# Designing a minibinder against a bacterial glutaredoxin domain-containing protein

The target is a bacterial glutaredoxin domain-containing protein, with this sequence: MNANHELALYYRPTCPFCIKVLDFIDRKSVTIPLIDISLDRDAAATLIEVGGKQQVPCLFIDGKPLYESSDIISWIDEHLCR

The starting binder, our first reference, is: SLSKEEVKEAIEEMKKEFPDEYKLNISFEMDKEENILELYADIEIPEELKPEAIKRVLKVGEYLLKKAPEWRIYIPLILKETGEEIVFEIFNN

In silico complex, binder last:
Amino acid sequence: MNANHELALYYRPTCPFCIKVLDFIDRKSVTIPLIDISLDRDAAATLIEVGGKQQVPCLFIDGKPLYESSDIISWIDEHLCR
Amino acid sequence: SLSKEEVKEAIEEMKKEFPDEYKLNISFEMDKEENILELYADIEIPEELKPEAIKRVLKVGEYLLKKAPEWRIYIPLILKETGEEIVFEIFNN
């Protein structure tokens, strides 16, 4: 459980930018709940409805979407890594 | 090399081929270090026109690949009826 935030990373296994984020959190031993939109129809709908677009990766931070793999990595590094 | 401005311009030129009443939400992410571009298309048009819209999005990818032949372009498409995903990958040998 991440101490200060409710997190969910929406991703697709075949997405190269998602793989970049997944590799980063693995290297840093960070655990974030993962939601595979290719397997979960409701999650894909939620991403579009709440996030505003079907783009992945998308990190929901306390229900607010953060897009762009580089920005997601920077946020995780700053808030969950030292 | 491919720039964000070139990608935006190609998308806007393709969108002019459709009536203004149809919604074509196209976003993208690119990595200049890895030469990767991913185009995300949310197409709000009648089902009978979706094959043509998809062809036009793929044509954007092919056009951009001609300008930047070292790149690899991904175009994920989600079939709204089933939620299934098809990912087109466009690149040169």
């Amino acid at each position: 459980m991440n101490a200060n935030h409710e997190l969910a990373l929406y991703y697709r296994p075949t997405c190269p930018f998602c793989i970049k984020v997944l590799d980063f959190i693995d290297r840093k031993s960070v655990t974030i709940p993962l939601i595979d939109i290719s397997l979960d129809r409701d999650a894909a709908a939620t991403l579009i409805e709440v996030g505003g677009k079907q783009q992945v990766p998308c990190l929901f931070i306390d229900g607010k979407p953060l897009y762009e793999s580089s920005d997601i990595i920077s946020w995780i590094d700053e808030h969950l890594c030292r | 090399s491919l720039s964000k401005e070139e990608v935006k311009e190609a998308i806007e030129e393709m969108k002019k081929e459709f009536p203004d009443e149809y919604k074509l939400n196209i976003s993208f992410e690119m990595d200049k270090e890895e030469n990767i571009l991913e185009l995300y298309a949310d197409i709000e048009i009648p089902e009978e026109l979706k094959p043509e819209a998809i062809k036009r999005v793929l044509k954007v990818g092919e056009y951009l690949l001609k300008k930047a032949p070292e790149w690899r372009i991904y175009i994920p498409l989600i079939l709204k009826e089933t939620g299934e995903e098809i990912v087109f990958e466009i690149f040169n040998n």

Every structure and every verdict on binding here comes from prediction, not measurement.

## The binder's second, third and fourth strands

Can I order Tyr40Arg + Asp42Asn + Pro76Lys without worrying about losing binding?

No, predicted binding drops. On the binder's second strand, Tyr40 rests against target Gln55 and hydrogen-bonds to the backbone of target Val56, while Asp42 only grazes the surface. Binder Pro76, on the third strand, lies against target Arg12. The variant cannot be placed reliably. All three substitutions make the binder more positive, which may suit the neighborhood of that arginine poorly.

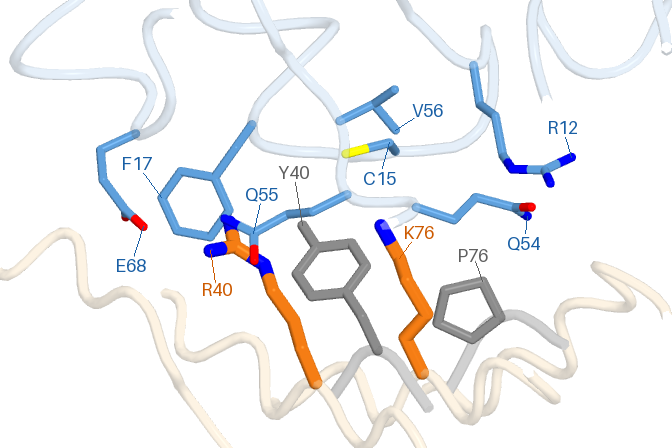
Tyr40Arg and Pro76Lys, with old side chains gray, new ones orange, and target residues including Arg12, Gln55 and Val56 blue. Dashes in these pictures mark polar contacts in a single prediction; the text counts only contacts that most of the models share.

Assuming the Glu38Trp + Gly83Asp variant were built, would it beat the reference?

Probably not; it is expected to fall short. Binder Glu38, on the second strand, forms a salt bridge with target Arg12 and sits against target Cys15 and Phe17. Binder Gly83, on the fourth, just brushes target Arg41. Tryptophan removes the charge and may be too bulky, but with no dependable model of the complex, neither substitution can be singled out.

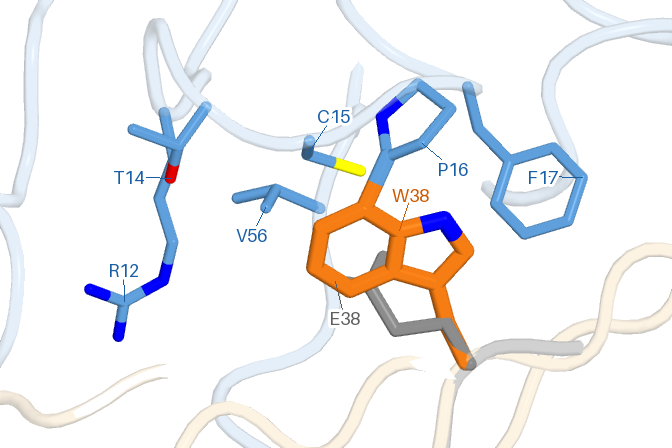
Glu38Trp beside target Arg12, Cys15 and Phe17.

Is binding diminished in the Tyr40Ile + Asp42Asn + Tyr74Glu variant?

Yes, it is predicted to be diminished. Isoleucine at binder position 40 has no hydroxyl to offer the backbone of target Val56. On the third strand, binder Tyr74 covers target Pro16, and glutamate would put a charge against that nonpolar ring. Either change could hurt, though the variant's position on the target is uncertain.

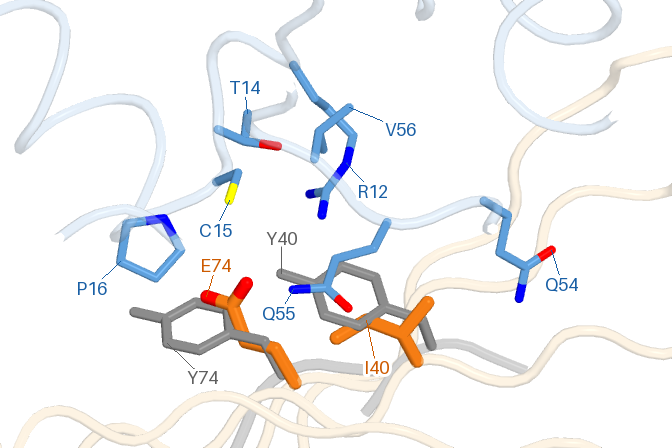
Tyr40Ile and Tyr74Glu with target Pro16, Gln55 and Val56.

Can I order Glu38Ile + Gly83Ser + Glu85Asp and expect to keep binding?

No, computed binding falls. In the reference, binder Glu38 and the fourth strand's Glu85 both form salt bridges with target Arg12. Isoleucine cannot make such a pair, aspartate has less reach, and serine adds a side chain near target Arg41. No clear binding arrangement emerges, so poorer pairing with Arg12 is only one possible cause.

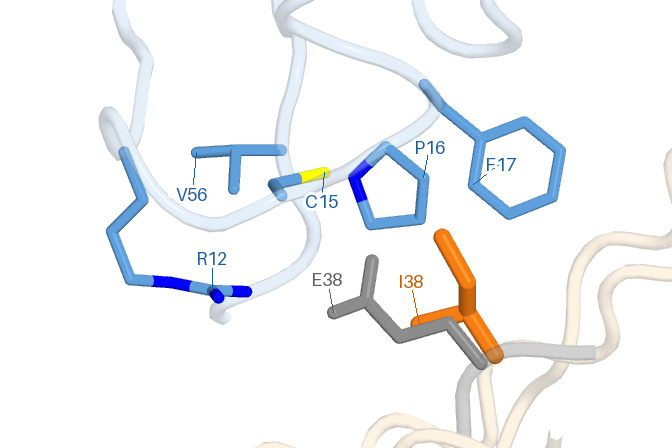
Glu38Ile, laid onto the reference's pose, near target Arg12, Cys15 and Phe17.

## The surface around target Phe17 and Ser69

If Glu29Tyr + Glu38Asp + Leu39Ile were built, would it outdo the reference?

Probably not; its modelled binding is weaker. Binder Glu29, on the first strand, nestles against target Phe17, Glu68 and Ser69, hydrogen-bonding to both the backbone and the side chain of that serine. Tyrosine is unlikely to reproduce this grip. Binder Glu38 is also shortened, while Leu39 has no lasting target contact to lose. The variant's own contacts are unresolved.

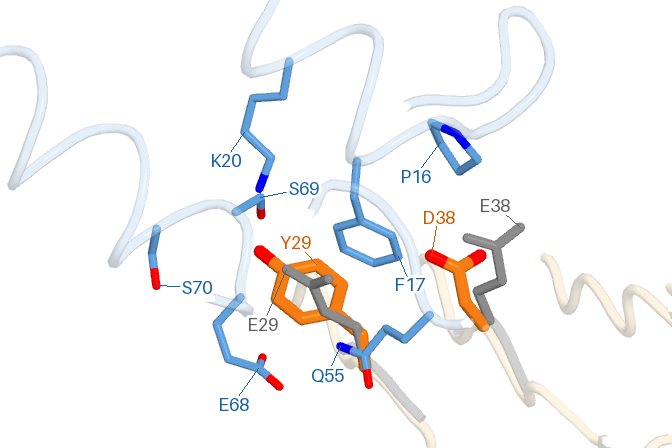
Glu29Tyr and Glu38Asp, overlaid on the reference's pose, with target Phe17, Glu68 and Ser69.

Is binding reduced with Glu29Lys + Glu38Asp + Glu85Gln?

Yes, the prediction is for reduced binding. Binder Glu29 lies close to the like charge of target Glu68, so lysine might look attractive, but it cannot accept hydrogen bonds from target Ser69. The other substitutions alter both acidic partners of target Arg12. No trustworthy structure results, and the three effects cannot be separated.

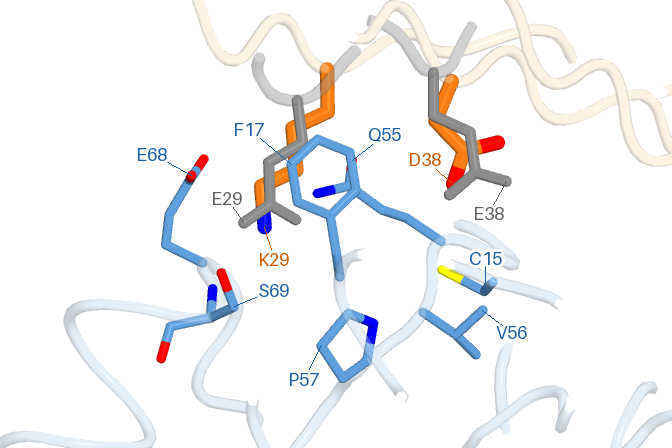
Glu29Lys and Glu38Asp with target Cys15, Phe17, Glu68 and Ser69.

Could I order Glu29Thr + Met30Arg + Glu38Gln without giving up binding?

No, binding is expected to drop. Threonine at binder position 29 is probably too short to reach target Ser69 as glutamate does. Binder Met30 only skims target Phe17, and glutamine at binder position 38 keeps the length but loses the charge facing target Arg12. Where this variant would sit remains unclear.

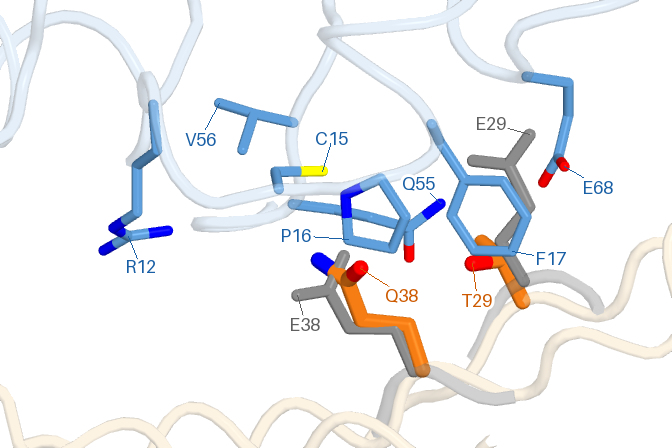
Glu29Thr and Glu38Gln with target Arg12, Phe17 and Glu68.

Would Glu29Tyr + Thr82Asp + Glu85Asp, once built, bind better than the reference?

Probably not; it is predicted to do worse. Binder Thr82, in a loop, hydrogen-bonds to target Arg41 through its backbone, which aspartate could in principle still do. Losing the carboxylate at target Ser69 and shortening the one at target Arg12 seem likelier costs, but there is no reliable complex to confirm either.

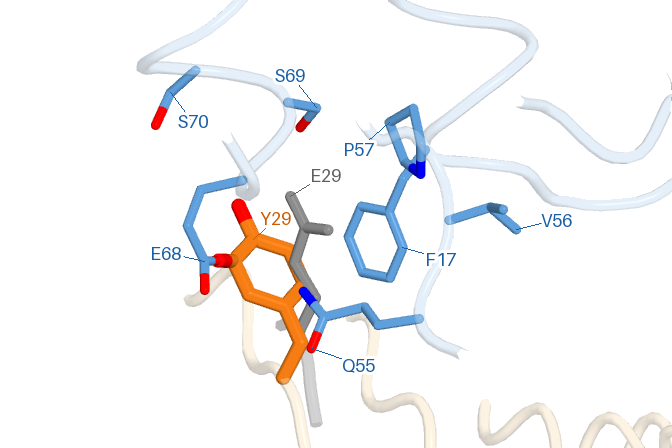
Glu29Tyr facing target Phe17, Glu68 and Ser69.

## The binder's third and first strands

Is binding diminished in the Tyr74Met variant?

No, predicted binding is about the same. Methionine lies against target Pro16 as tyrosine does, suggesting that a nonpolar surface is enough here. Elsewhere, binder Tyr40 gains contact with target Gln54, binder Asp42 meets target Ile48, and the backbone of binder Pro76 hydrogen-bonds to target Gln54. These additions bring no clear advantage, and the starting design remains the reference.

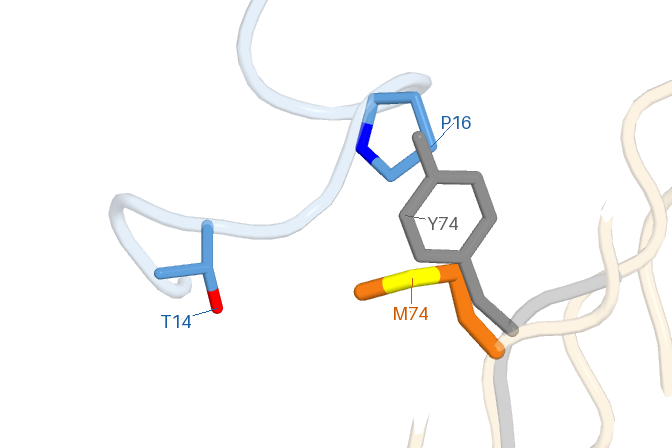
Tyr74Met beside target Thr14 and Pro16.

Can I order Glu29Phe without risking a loss of binding?

No, modelled binding declines. This step isolates binder position 29. A phenyl ring might pair with target Phe17, and it removes the charge near target Glu68, yet the variant finds no convincing fit. The hydrogen bonds to target Ser69, which phenylalanine cannot make, appear to be worth more.

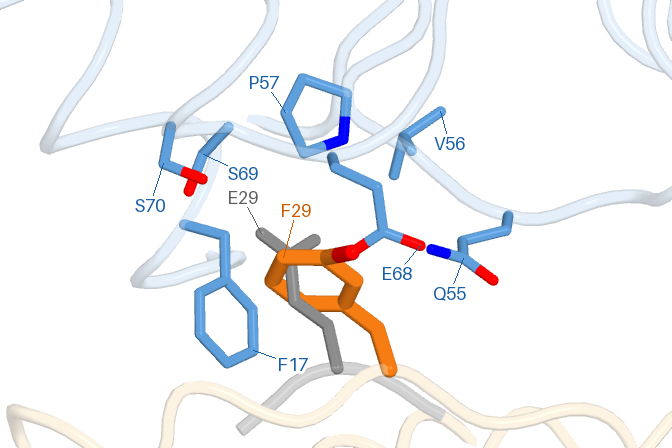
Glu29Phe among target Phe17, Glu68 and Ser69.

Assuming Tyr74Phe + Pro76Asn were built, would it beat the reference?

Most likely, yes, and by a large predicted margin. Binder Phe74 still covers target Pro16. Where proline simply leans on target Arg12, binder Asn76 hydrogen-bonds to target Arg12 and Gln54 with its amide, and to Gln54 with its backbone too. Binder Tyr40 and Asp42 pick up target Gln54 and Ile48, respectively.

Those last contacts and the backbone bond also appear with Tyr74Met, without benefit. That makes the amide a plausible source of the gain, although neither substitution is tested alone. Both are carried into the new reference.

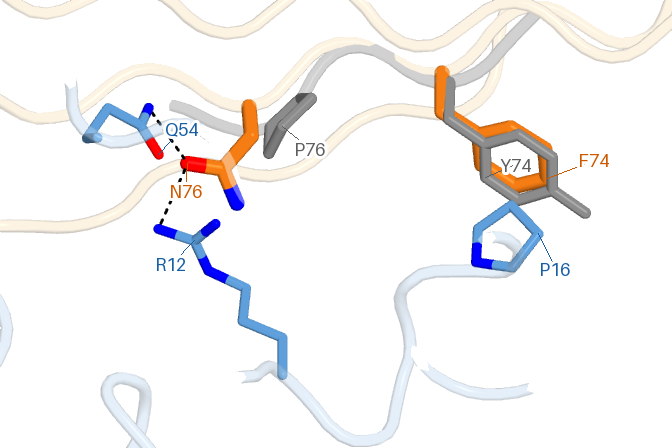
Pro76Asn and Tyr74Phe with target Arg12, Pro16 and Gln54.

Is binding weakened by Asn25Ser + Glu29Asp?

Yes, it is predicted to be far weaker. In the current reference, binder Asn25 on the first strand hydrogen-bonds to the backbone of target Gly52. Both substitutions shorten a hydrogen-bonding side chain, and the binder no longer has a well-defined placement. Aspartate keeps the charge at position 29, so reach may matter, though the serine could share the blame.

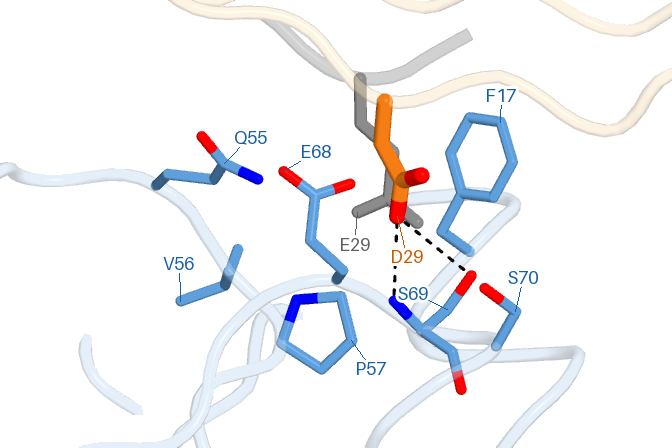
Glu29Asp near target Phe17, Glu68 and Ser69.

Can I order Glu17Asp + Phe28Tyr without worrying about binding?

No, computed binding drops. Binder position 17, in the first helix, makes no sustained target contact with either side chain. Binder position 28, on the first strand, only grazes target Gln55 and Glu68 before and after. Binder Asn76 loses its side-chain hydrogen bond to target Gln54, while binder Glu38 gains contact with target Cys15. These indirect shifts do not clearly explain the decline.

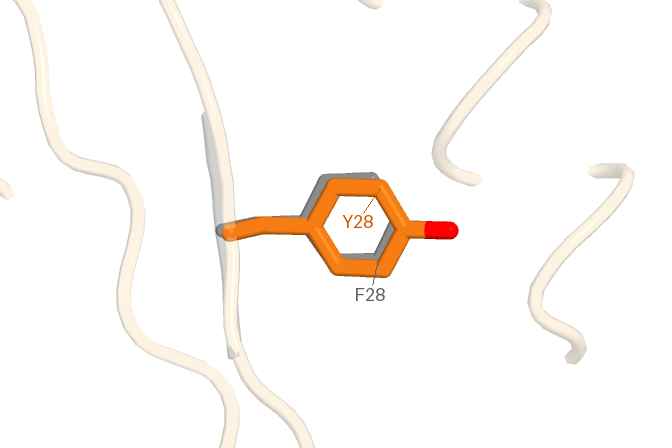
Phe28Tyr, with no target residue close enough to be drawn.

If the Glu29Ile variant were made, would it surpass the reference?

Probably not; it is expected to fall far short. Branched, nonpolar isoleucine could touch target Phe17 but offers no hydrogen bond to target Ser69, and no credible bound arrangement is found. As with phenylalanine, hydrophobic contact seems a poor replacement for the binder's glutamate.

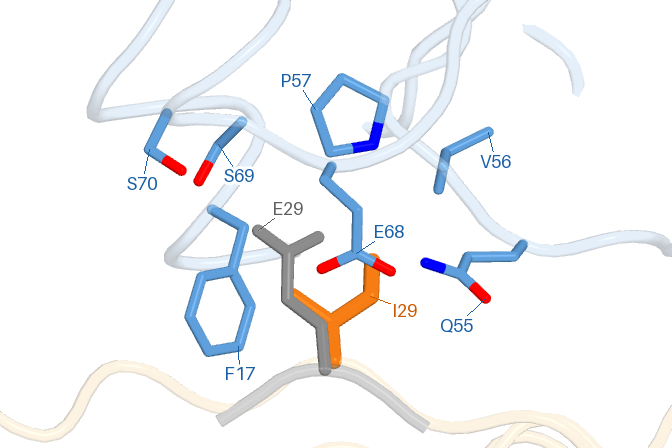
Glu29Ile, superimposed on the reference's pose, with target Phe17, Glu68 and Ser69.

## The surfaces at target Arg12 and Glu68

Is binding diminished in the Glu85Gln variant?

No; it is predicted to be enhanced, and this variant becomes the reference. Binder Glu85 forms a salt bridge with target Arg12. Glutamine holds that arginine by a hydrogen bond instead and also bonds to the backbone of target Ile37, plausibly because an amide can donate as well as accept. Binder Ile78 gains contact with target Ile48.

Binder Asn76 loses its side-chain bond to target Gln54, so that bond seems dispensable. The earlier loss with Glu29Lys + Glu38Asp + Glu85Gln may therefore stem from the other two substitutions, though the reference differs.

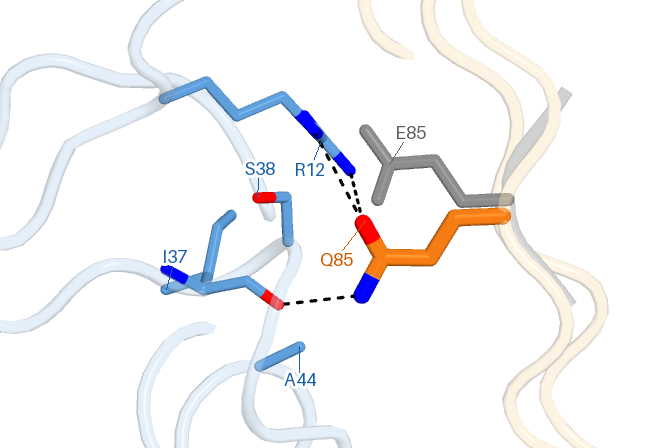
Glu85Gln with target Arg12, Ile37, Ser38 and Ala44.

Can I order Asn25Asp + Glu29Ala + Glu38Gln without sacrificing binding?

No, predicted binding drops steeply. Aspartate at binder position 25 lacks the amide that probably donates to the backbone of target Gly52, and alanine at 29 removes the group that holds target Ser69. Binder Glu38 now lies against target Cys15, Pro16 and Phe17 without its original salt bridge, so glutamine's effect is harder to guess. The modelled complex is too uncertain to divide the blame.

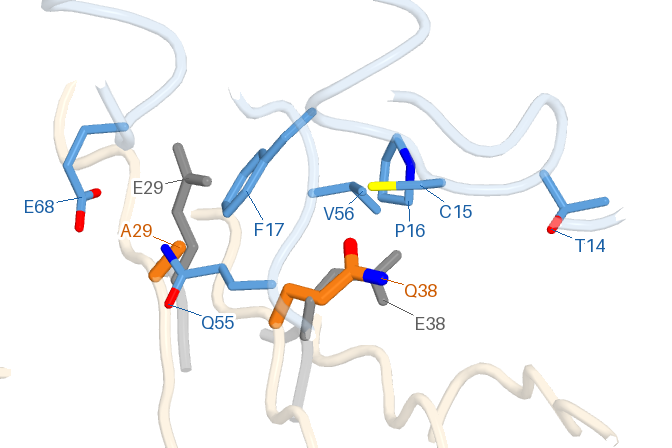
Glu29Ala and Glu38Gln with target Cys15, Pro16, Phe17 and Glu68.

Assuming Phe28Tyr + Ala53Leu + Glu70Asp were built, would it beat the reference?

Most likely, yes; predicted binding improves, and all three substitutions are kept. Binder Tyr28 only brushes target Gln55 and Glu68, as phenylalanine does. Binder positions 53, in the second helix, and 70, in a loop, have no persistent target contact before or after. The contacts do not explain the gain. Leucine might firm up the binder's fold, but that is conjecture, and Phe28Tyr also appears in a losing step.

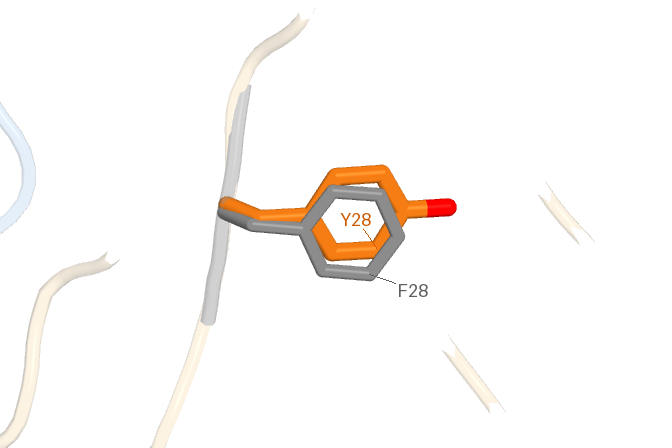
Phe28Tyr on the binder, with no target residue near enough to show.

## The interface as a whole

The best design carries Phe28Tyr + Ala53Leu + Glu70Asp + Tyr74Phe + Pro76Asn + Glu85Gln and is predicted to bind far better than the start, with a confidently modelled interface.

Its sequence is: SLSKEEVKEAIEEMKKEFPDEYKLNISYEMDKEENILELYADIEIPEELKPELIKRVLKVGEYLLKKAPDWRIFINLILKETGEQIVFEIFNN

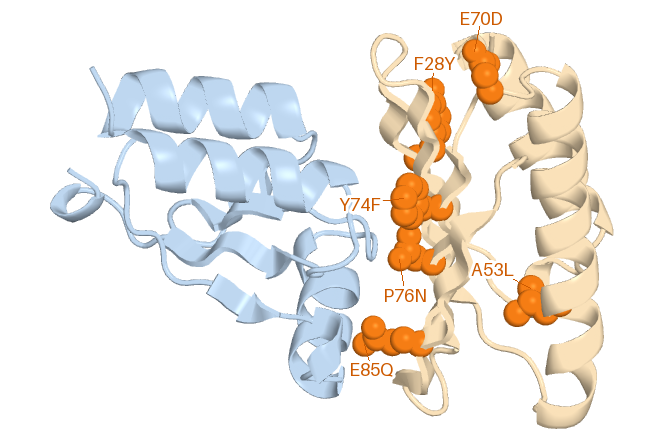
The final complex, with the target pale blue, the binder pale orange, and side chains that differ from the start as orange spheres.

What does this target want from a binder?

The predictions favor a sheet that presents well-placed hydrogen-bonding groups. The clearest case is binder Glu29 at target Ser69, since every variant replacing it fares worse, including two single substitutions. Around target Arg12, they favor neutral amides: glutamine at binder position 85 and asparagine at 76, the latter tested only alongside Phe74. Against target Pro16, binder position 74 suits an aromatic ring or methionine.

The predictions also favor keeping binder Asn25 at target Gly52, binder Glu38 at target Cys15 and Phe17, and binder Tyr40 along target Gln54 to Val56, although these are only ever changed in combination. The binder's Ser27, Asp31 and Ile36 go untested, but supply a hydrogen bond to target Gln55, a salt bridge to target Lys20, and nonpolar cover for target Pro16 and Phe17, respectively.

What the predictions disfavor is shortening the side chains that reach the target, putting hydrophobic groups where hydrogen bonds belong, and combinations that add positive residues to the binder's strands.